Designing a minibinder for an Anayavirus PNKP phosphatase domain-containing protein

The target is the polynucleotide kinase PNKP phosphatase domain-containing protein from Anayavirus, possibly just one domain of it: MMRRPARILDVDGTLCNVTSVRHFVMRPRELKDFDSFHAGSADCPPNQVALDYAAETAALGMVPVVVTARMERWRSVTRGWLDRHMPVAFDGPFHRQDGDRRSDRVVKLEILRYLQRHYDIRGAIDDNPEVVALWRSQGIPVMVVPGWVD

The starting design is an 81-residue minibinder: QDEDEEEEEEIIVEIAFDYDDDEQDELRRYFRRKYPNDPEAYAAFLEAKLKIAKFLLKELGLDPETIKKIIKAIVKIVLAQ

This is the structural model for those sequences.
């Protein structure tokens, strides 16, 4: 069956410049403050390179598909931010399920398997070298956003 | 067949990225220090680890725990440079 061509866009550090709130989650596990991180992310600016990637995706006739390791409970914050900043229509965001404490890489691989049943994934944009390596290992070319510190 | 390959890929990813927080931070610091203007260098190393883990599992038939030990030894060698 024909699948729509698509490209994956990540949120934190890719679409959303979370520099101002990243310190809340760059702590020992028991001290991480995800509530403050997500609440503050609503006011974070976008990274223009990722917005341009979304616009290019649409211009090439592909679907921008937003994927995030944020838990589902943060969907309203994440969607609100995307509605304010995304320059084109998009599918998602596709989230980590609440309570899923597996690594970002495992969660994102699971989301990828779901997406591949519905889309022809032609590319991705991401800032995290570990996720970049994951996508490339699955045959997906990746545009790397510089400045990763996580 | 395709389902078996998907399951193997999930195992490979879990093996290749099975770090505790301290190991992850040490590896990140190494690549930031050694290659500060080359964000692709860390990604390339991680891709190489995935390829090695895949080879050990699919071509040599090693069990996941043995593969983890080999991968950790490689990381220790890299970090010692």
């Amino acid at each position: 069956m024909m699948r729509r061509p698509a490209r994956i866009l990540d949120v934190d550090g890719t679409l959303c410049n979370v520099t101002s709130v990243r310190h809340f989650v760059m702590r020992p596990r028991e001290l991480k403050d995800f509530d403050s991180f997500h609440a503050g992310s609503a006011d974070c600016p976008p990274n223009q390179v990722a917005l341009d990637y979304a616009a290019e995706t649409a211009a090439l006739g592909m679907v921008p598909v937003v994927v995030t390791a944020r838990m589902e409970r943060w969907r309203s914050v994440t969607r609100g931010w995307l509605d304010r900043h995304m320059p084109v229509a998009f599918d998602g965001p596709f989230h980590r399920q609440d309570g899923d404490r597996r690594s970002d890489r495992v969660v994102k691989l699971e989301i990828l398997r779901y997406l591949q049943r519905h889309y022809d994934i032609r590319g991705a944009i991401d800032d995290n070298p570990e996720v970049v390596a994951l996508w490339r290992s699955q045959g997906i070319p990746v545009m790397v956003v510089p400045g990763w510190v996580d | 067949q395709d389902e078996d390959e998907e399951e193997e890929e999930e195992i490979i990813v879990e093996i290749a990225f099975d770090y505790d927080d301290d190991e992850q931070d040490e590896l990140r610091r190494y690549f930031r220090r050694k290659y500060p203007n080359d964000p692709e260098a860390y990604a390339a190393f991680l891709e190489a680890k995935l390829k090695i883990a895949k080879f050990l599992l699919k071509e040599l038939g090693l069990d996941p725990e043995t593969i983890k030990k080999i991968i950790k030894a490689i990381v220790k060698i890299v970090l010692a440079q």

Every structure and binding outcome here comes from prediction rather than measurement.

Could you say whether changing the binder's glutamate 47 to valine is favourable for binding the target? No, it is predicted to be far worse than the starting design, which remains the current lead. Glu47, in the binder's third helix, rests against the target's Ala133 and Arg136 and forms a salt bridge with that arginine. With valine, the complex cannot be modelled with confidence. A short, uncharged side chain cannot pair with arginine, which may account for the loss.

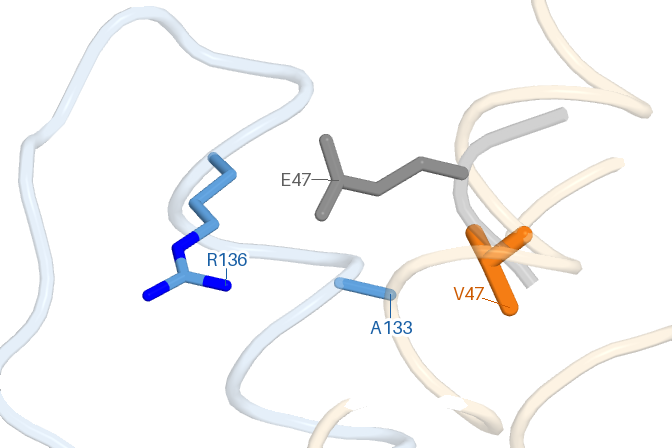
Glutamate 47 to valine, laid onto the earlier design's pose near Ala133 and Arg136, with the old side chain gray, the new one orange and target residues blue. Dashes in these pictures mark polar contacts in a single prediction; some don't hold up in repeat predictions, and the text doesn't count them.

Does the binder gain or lose affinity when its glutamate 6 becomes aspartate? Neither: predicted affinity is about the same, and the current lead stays. Glu6, in the first helix, lies against the target's Arg113. Aspartate keeps that contact and adds a salt bridge, while the binder's Arg32 trades contact with the target's Val149 for a salt bridge to Asp150. New charge pairs evidently do not guarantee a better design.

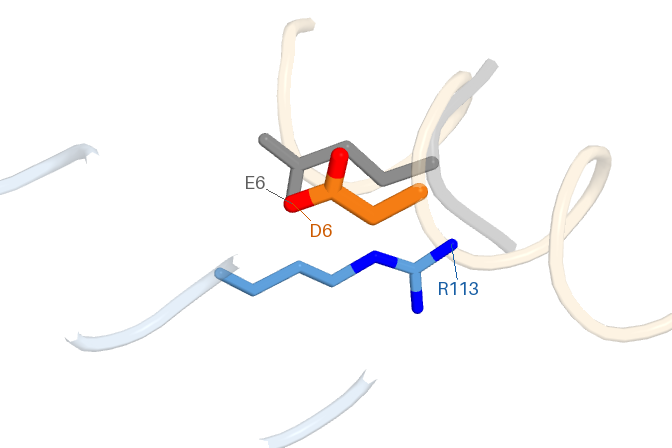
Glutamate 6 to aspartate, beside the target's Arg113.

Is binding worse or better with the binder's alanine 43 changed to glutamate? Worse, the prediction says, so alanine stays. Ala43, in the third helix, sits against the target's Pro129 and Val132, and the variant yields no reliable binding arrangement. A small methyl group suits such nonpolar neighbours, whereas glutamate probably brings too much bulk and a charge that is costly to bury.

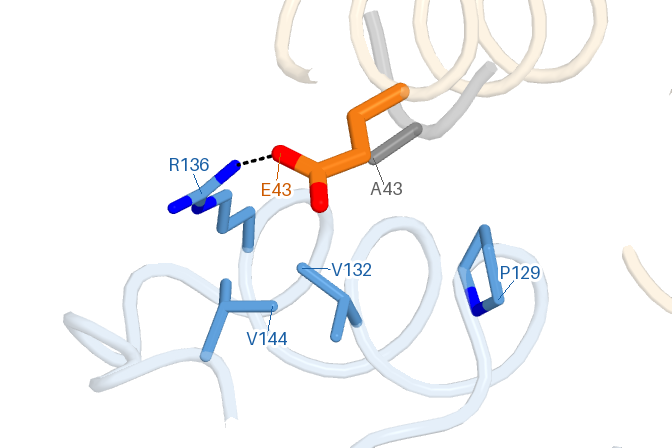
Alanine 43 to glutamate, with the target's Pro129, Val132, Arg136 and Val144.

Would changing the binder's glutamate 9 to glutamine be favourable? It is predicted to be neutral and is not kept. Glu9, in the first helix, makes a hydrogen bond to the target's Gln138, and so does glutamine. A few contacts shift elsewhere, but this bond appears not to need a charge.

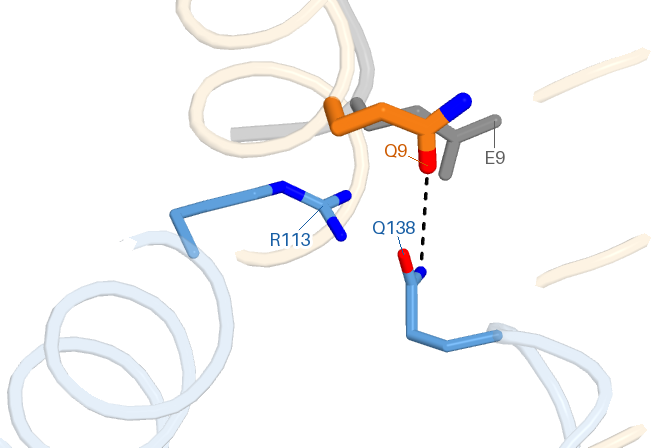
Glutamate 9 to glutamine, near the target's Arg113 and Gln138.

Is affinity gained or lost by changing the binder's glutamate 10 to leucine? Neither, as modelled, and the current lead is unchanged. From the first helix, Glu10 only grazes the target's Leu109 and Arg113. Leucine settles against Val106, Leu109 and Glu110. Those first two are natural partners for a hydrophobic side chain, so the contacts leave the lack of improvement unexplained.

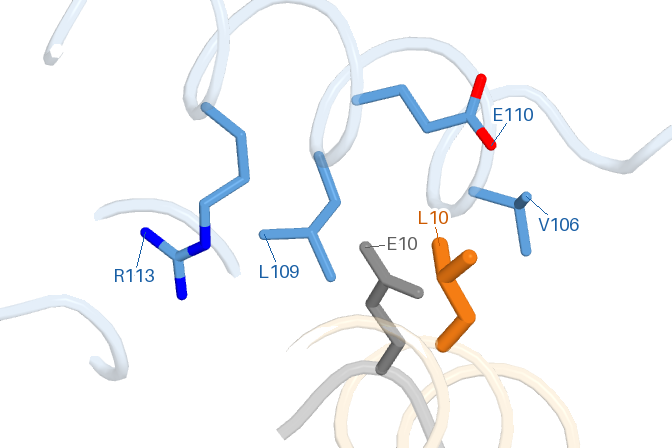
Glutamate 10 to leucine, with the target's Val106, Leu109, Glu110 and Arg113.

Does the binder do worse or better with its glutamate 23 changed to phenylalanine? Predicted binding is essentially unchanged, so glutamate stays. Neither side chain at this position in the second helix keeps a consistent contact with the target. The aromatic ring presumably has nothing there to bury itself against.

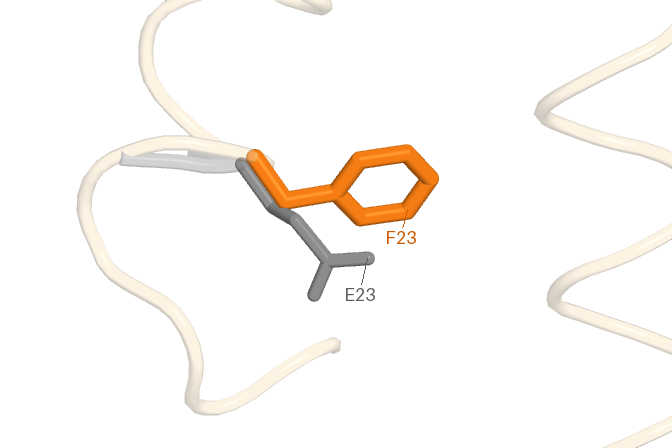
Glutamate 23 to phenylalanine, with no target residue close enough to be drawn.

Can you tell whether changing the binder's glutamate 9 to aspartate is favourable? Yes, it is predicted to be favourable, and this variant becomes the current lead. The hydrogen bond to the target's Gln138 gives way to a salt bridge with Arg113, although the binder's Tyr42 loses a hydrogen bond to the target's Glu130. Glutamate and glutamine are similar in length and both reach Gln138. The shorter aspartate seems to place its negative charge better for the arginine.

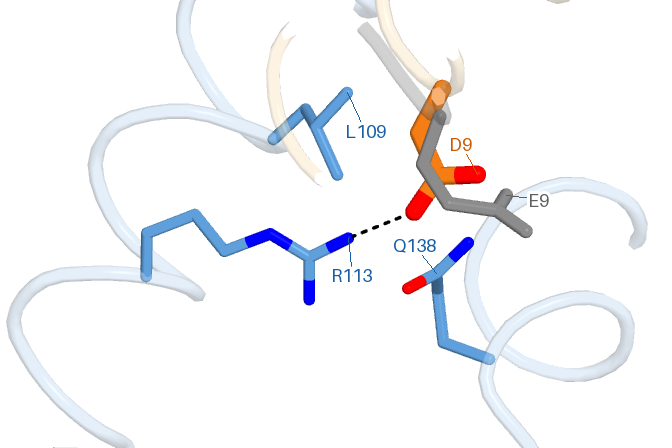
Glutamate 9 to aspartate, with the target's Leu109, Arg113 and Gln138.

Does a variant with the binder's glutamate 40 changed to lysine gain or lose affinity? It loses a great deal of predicted affinity and is set aside. Glu40, in the third helix, forms a salt bridge with the target's Arg136 and touches Val144. With lysine, no dependable model of the complex emerges. Reversing the charge likely turns attraction to the arginine into repulsion.

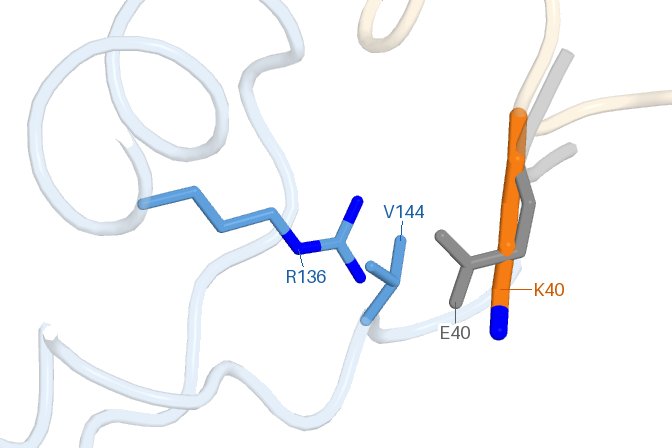
Glutamate 40 to lysine, near the target's Arg136 and Val144.

Is binding worse or better when the binder's proline 39 becomes lysine? Far better in the prediction, and this design takes over as the current lead, carrying Asp9 with it. Pro39, at the start of the third helix, has no lasting contact with the target. Lysine lies along the target's Pro129, Val144, Gly147 and Trp148 and makes hydrogen bonds to the backbone of Asp127, Val145 and Gly147. Its chemistry appears well matched to this niche, with a long hydrocarbon stem for the walls and a charged amino tip for the backbone oxygens.

The effects of this step spread through the interface. The binder's Glu10 gains a salt bridge to the target's Arg102 and contact with Val106, and the binder's Arg28 gains a hydrogen bond to the backbone of Val149. A few contacts disappear, including the one between the binder's Ala43 and the target's Pro129.

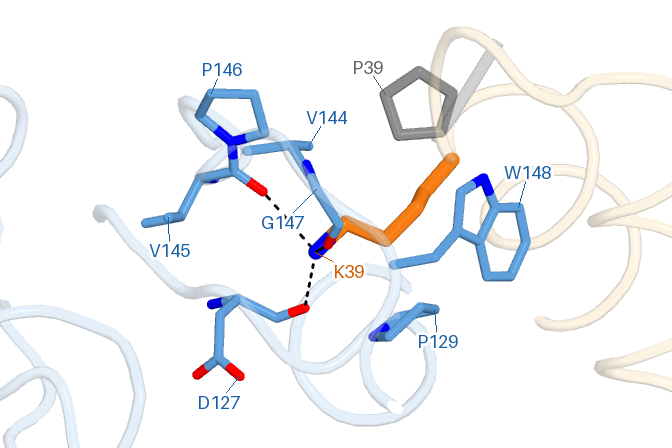
Proline 39 to lysine, with the target's Asp127, Pro129 and Val144 through Trp148.

Would you call changing the binder's arginine 32 to lysine favourable? The prediction is neutral, and arginine is retained. In the current lead, Arg32 of the second helix leans on the target's Trp148 and forms a salt bridge with Asp150. Lysine also leans on the tryptophan and makes a hydrogen bond to the backbone of Asp150 instead. Either long, positive side chain seems to serve.

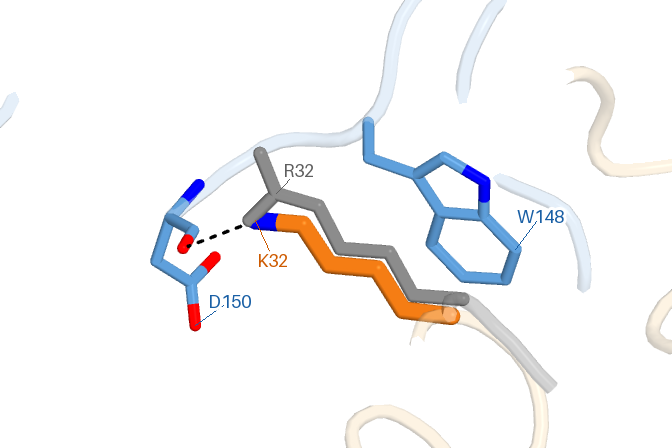
Arginine 32 to lysine, beside the target's Trp148 and Asp150.

Does changing the binder's tyrosine 42 to leucine gain or lose affinity? It loses predicted affinity, so the current lead holds. Tyr42, in the third helix, touches both Pro129 and Trp148 of the target, while leucine reaches only Pro129. Other binder residues pick up contacts with Trp148, but Lys39 loses its packing against Pro129 and Gly147. The broad aromatic ring may both span this surface and help seat the lysine.

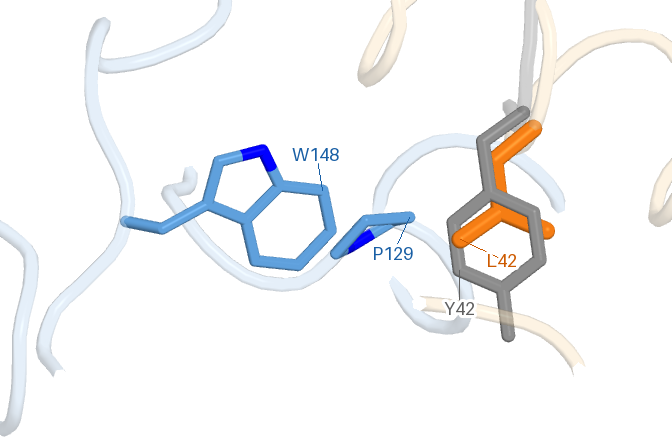
Tyrosine 42 to leucine, with the target's Pro129 and Trp148.

Will binding be worse or better with the binder's leucine 46 changed to phenylalanine? It is predicted to be far worse, and leucine stays. Leu46, a helical turn beyond Tyr42, fits against the target's Pro129 and Glu130. Phenylalanine touches only Glu130. The binder's Tyr19 also stops packing against Glu130, and its Arg28 loses the bond to the target's Val149. A new salt bridge from the binder's Glu47 to Arg136 does not compensate. The larger, rigid ring probably fits poorly and displaces its neighbours.

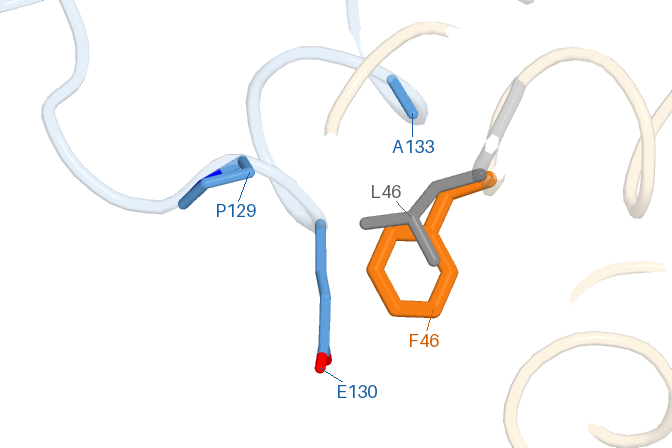
Leucine 46 to phenylalanine, with the target's Pro129, Glu130 and Ala133.

Could changing the binder's asparagine 37 to glycine be favourable? No, it is modelled as unfavourable and is dropped. This position lies in the loop before the third helix, and neither residue holds a contact with the target, so the contacts do not explain the result. One possibility is that glycine loosens the loop that positions Lys39.

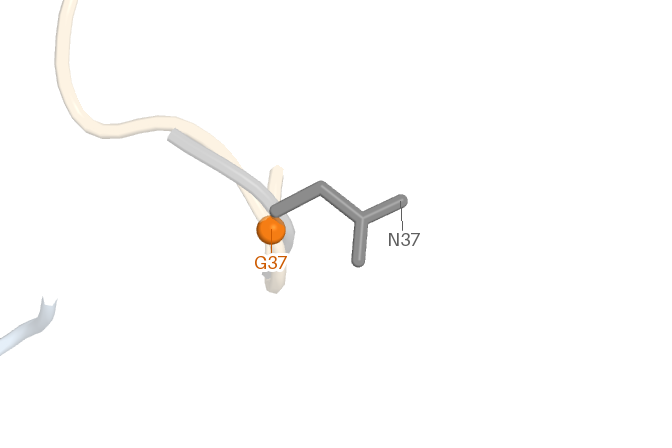
Asparagine 37 to glycine, with no target residue near enough to be drawn.

Does the binder gain or lose affinity if its glutamate 47 becomes glutamine? It loses heavily in the prediction, and glutamate is kept. In the current lead, Glu47 packs against the target's Ala133 and Arg136 without a distinct salt bridge. Glutamine preserves that packing, though the binder's Tyr19 loses its packing against the target's Glu130. Since valine and glutamine both fare badly and both lack a charge, the negative charge near Arg136 seems to matter even without a close pairing.

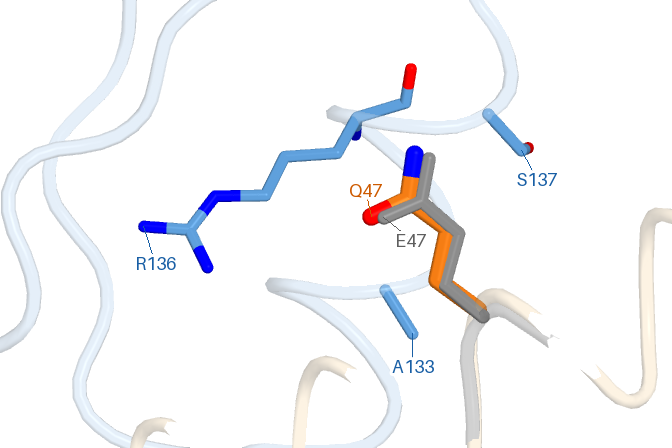
Glutamate 47 to glutamine, near the target's Ala133, Arg136 and Ser137.

Is binding worse or better after changing the binder's glutamate 14 to glutamine? The computed result is far worse, so the current lead stands. Glu14, in the first helix, makes a hydrogen bond to the target's Ser103 and rests on Val106. Glutamine loses the bond and only brushes Val106, and the binder's Glu10 lets go of both Arg102 and Val106. A carboxylate accepts hydrogen bonds more strongly than an amide, and that may be what secures this stretch of helix.

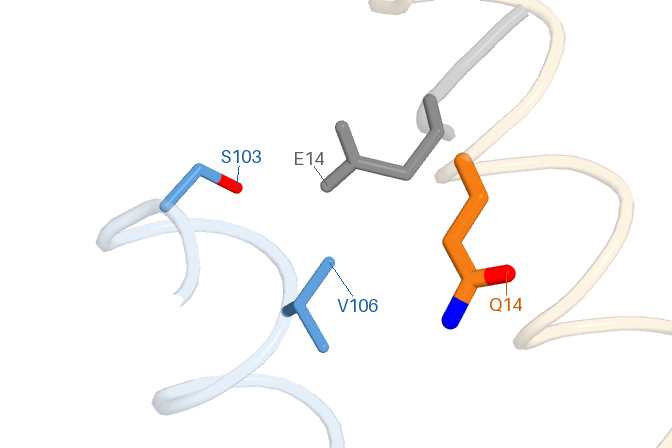
Glutamate 14 to glutamine, with the target's Ser103 and Val106.

Could you say whether changing the binder's arginine 32 to tyrosine is favourable? No, the prediction is unfavourable, and arginine stays. Tyrosine still lies against the target's Trp148 but gives up the salt bridge to Asp150. With lysine tolerated here, the likely requirement is a flexible, positive side chain that also engages Asp150.

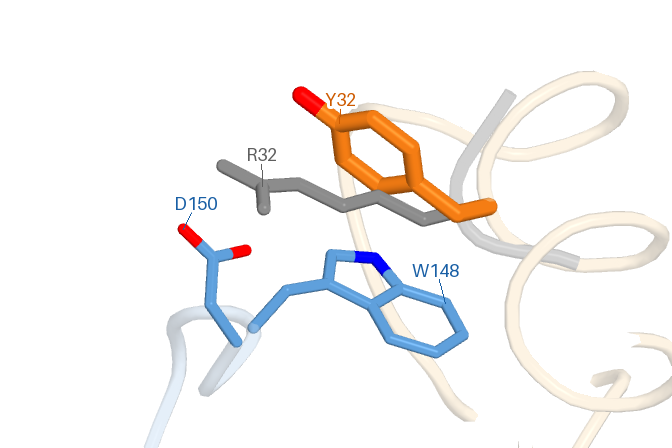
Arginine 32 to tyrosine, beside the target's Trp148 and Asp150.

The best design overall carries two changes, glutamate 9 to aspartate and proline 39 to lysine. It is predicted to bind far better than the starting design, with a confidently modelled interface. Its sequence is: QDEDEEEEDEIIVEIAFDYDDDEQDELRRYFRRKYPNDKEAYAAFLEAKLKIAKFLLKELGLDPETIKKIIKAIVKIVLAQ

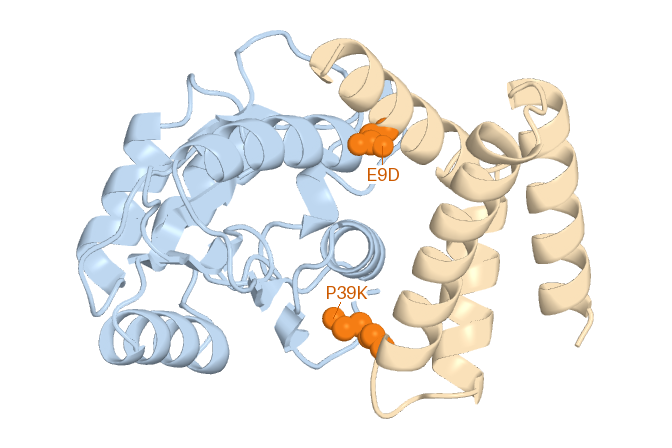
The whole final complex, with the target pale blue, the binder pale orange and the side chains that differ from the start as orange spheres.

For this target, the predictions favor a lysine at binder position 39, reaching past the target's Pro129 and Trp148 to the backbone of Asp127, Val145 and Gly147. Along the same helix, they favor an aromatic tyrosine at 42, a small alanine at 43 and a leucine at 46, covering the target's surface from Pro129 to Val132. They also favor well-placed charges: glutamates at binder positions 40 and 47 by the target's Arg136, aspartate at 9 for Arg113, glutamate at 14 for Ser103, and arginine or lysine at 32 by Trp148 and Asp150.

The predictions argue against removing the charge at binder positions 14, 32 or 47, reversing it at 40, enlarging 43 or 46, shrinking 42, or putting glycine at 37. The substitutions tried at 6, 10 and 23 make little predicted difference, even where they add contacts.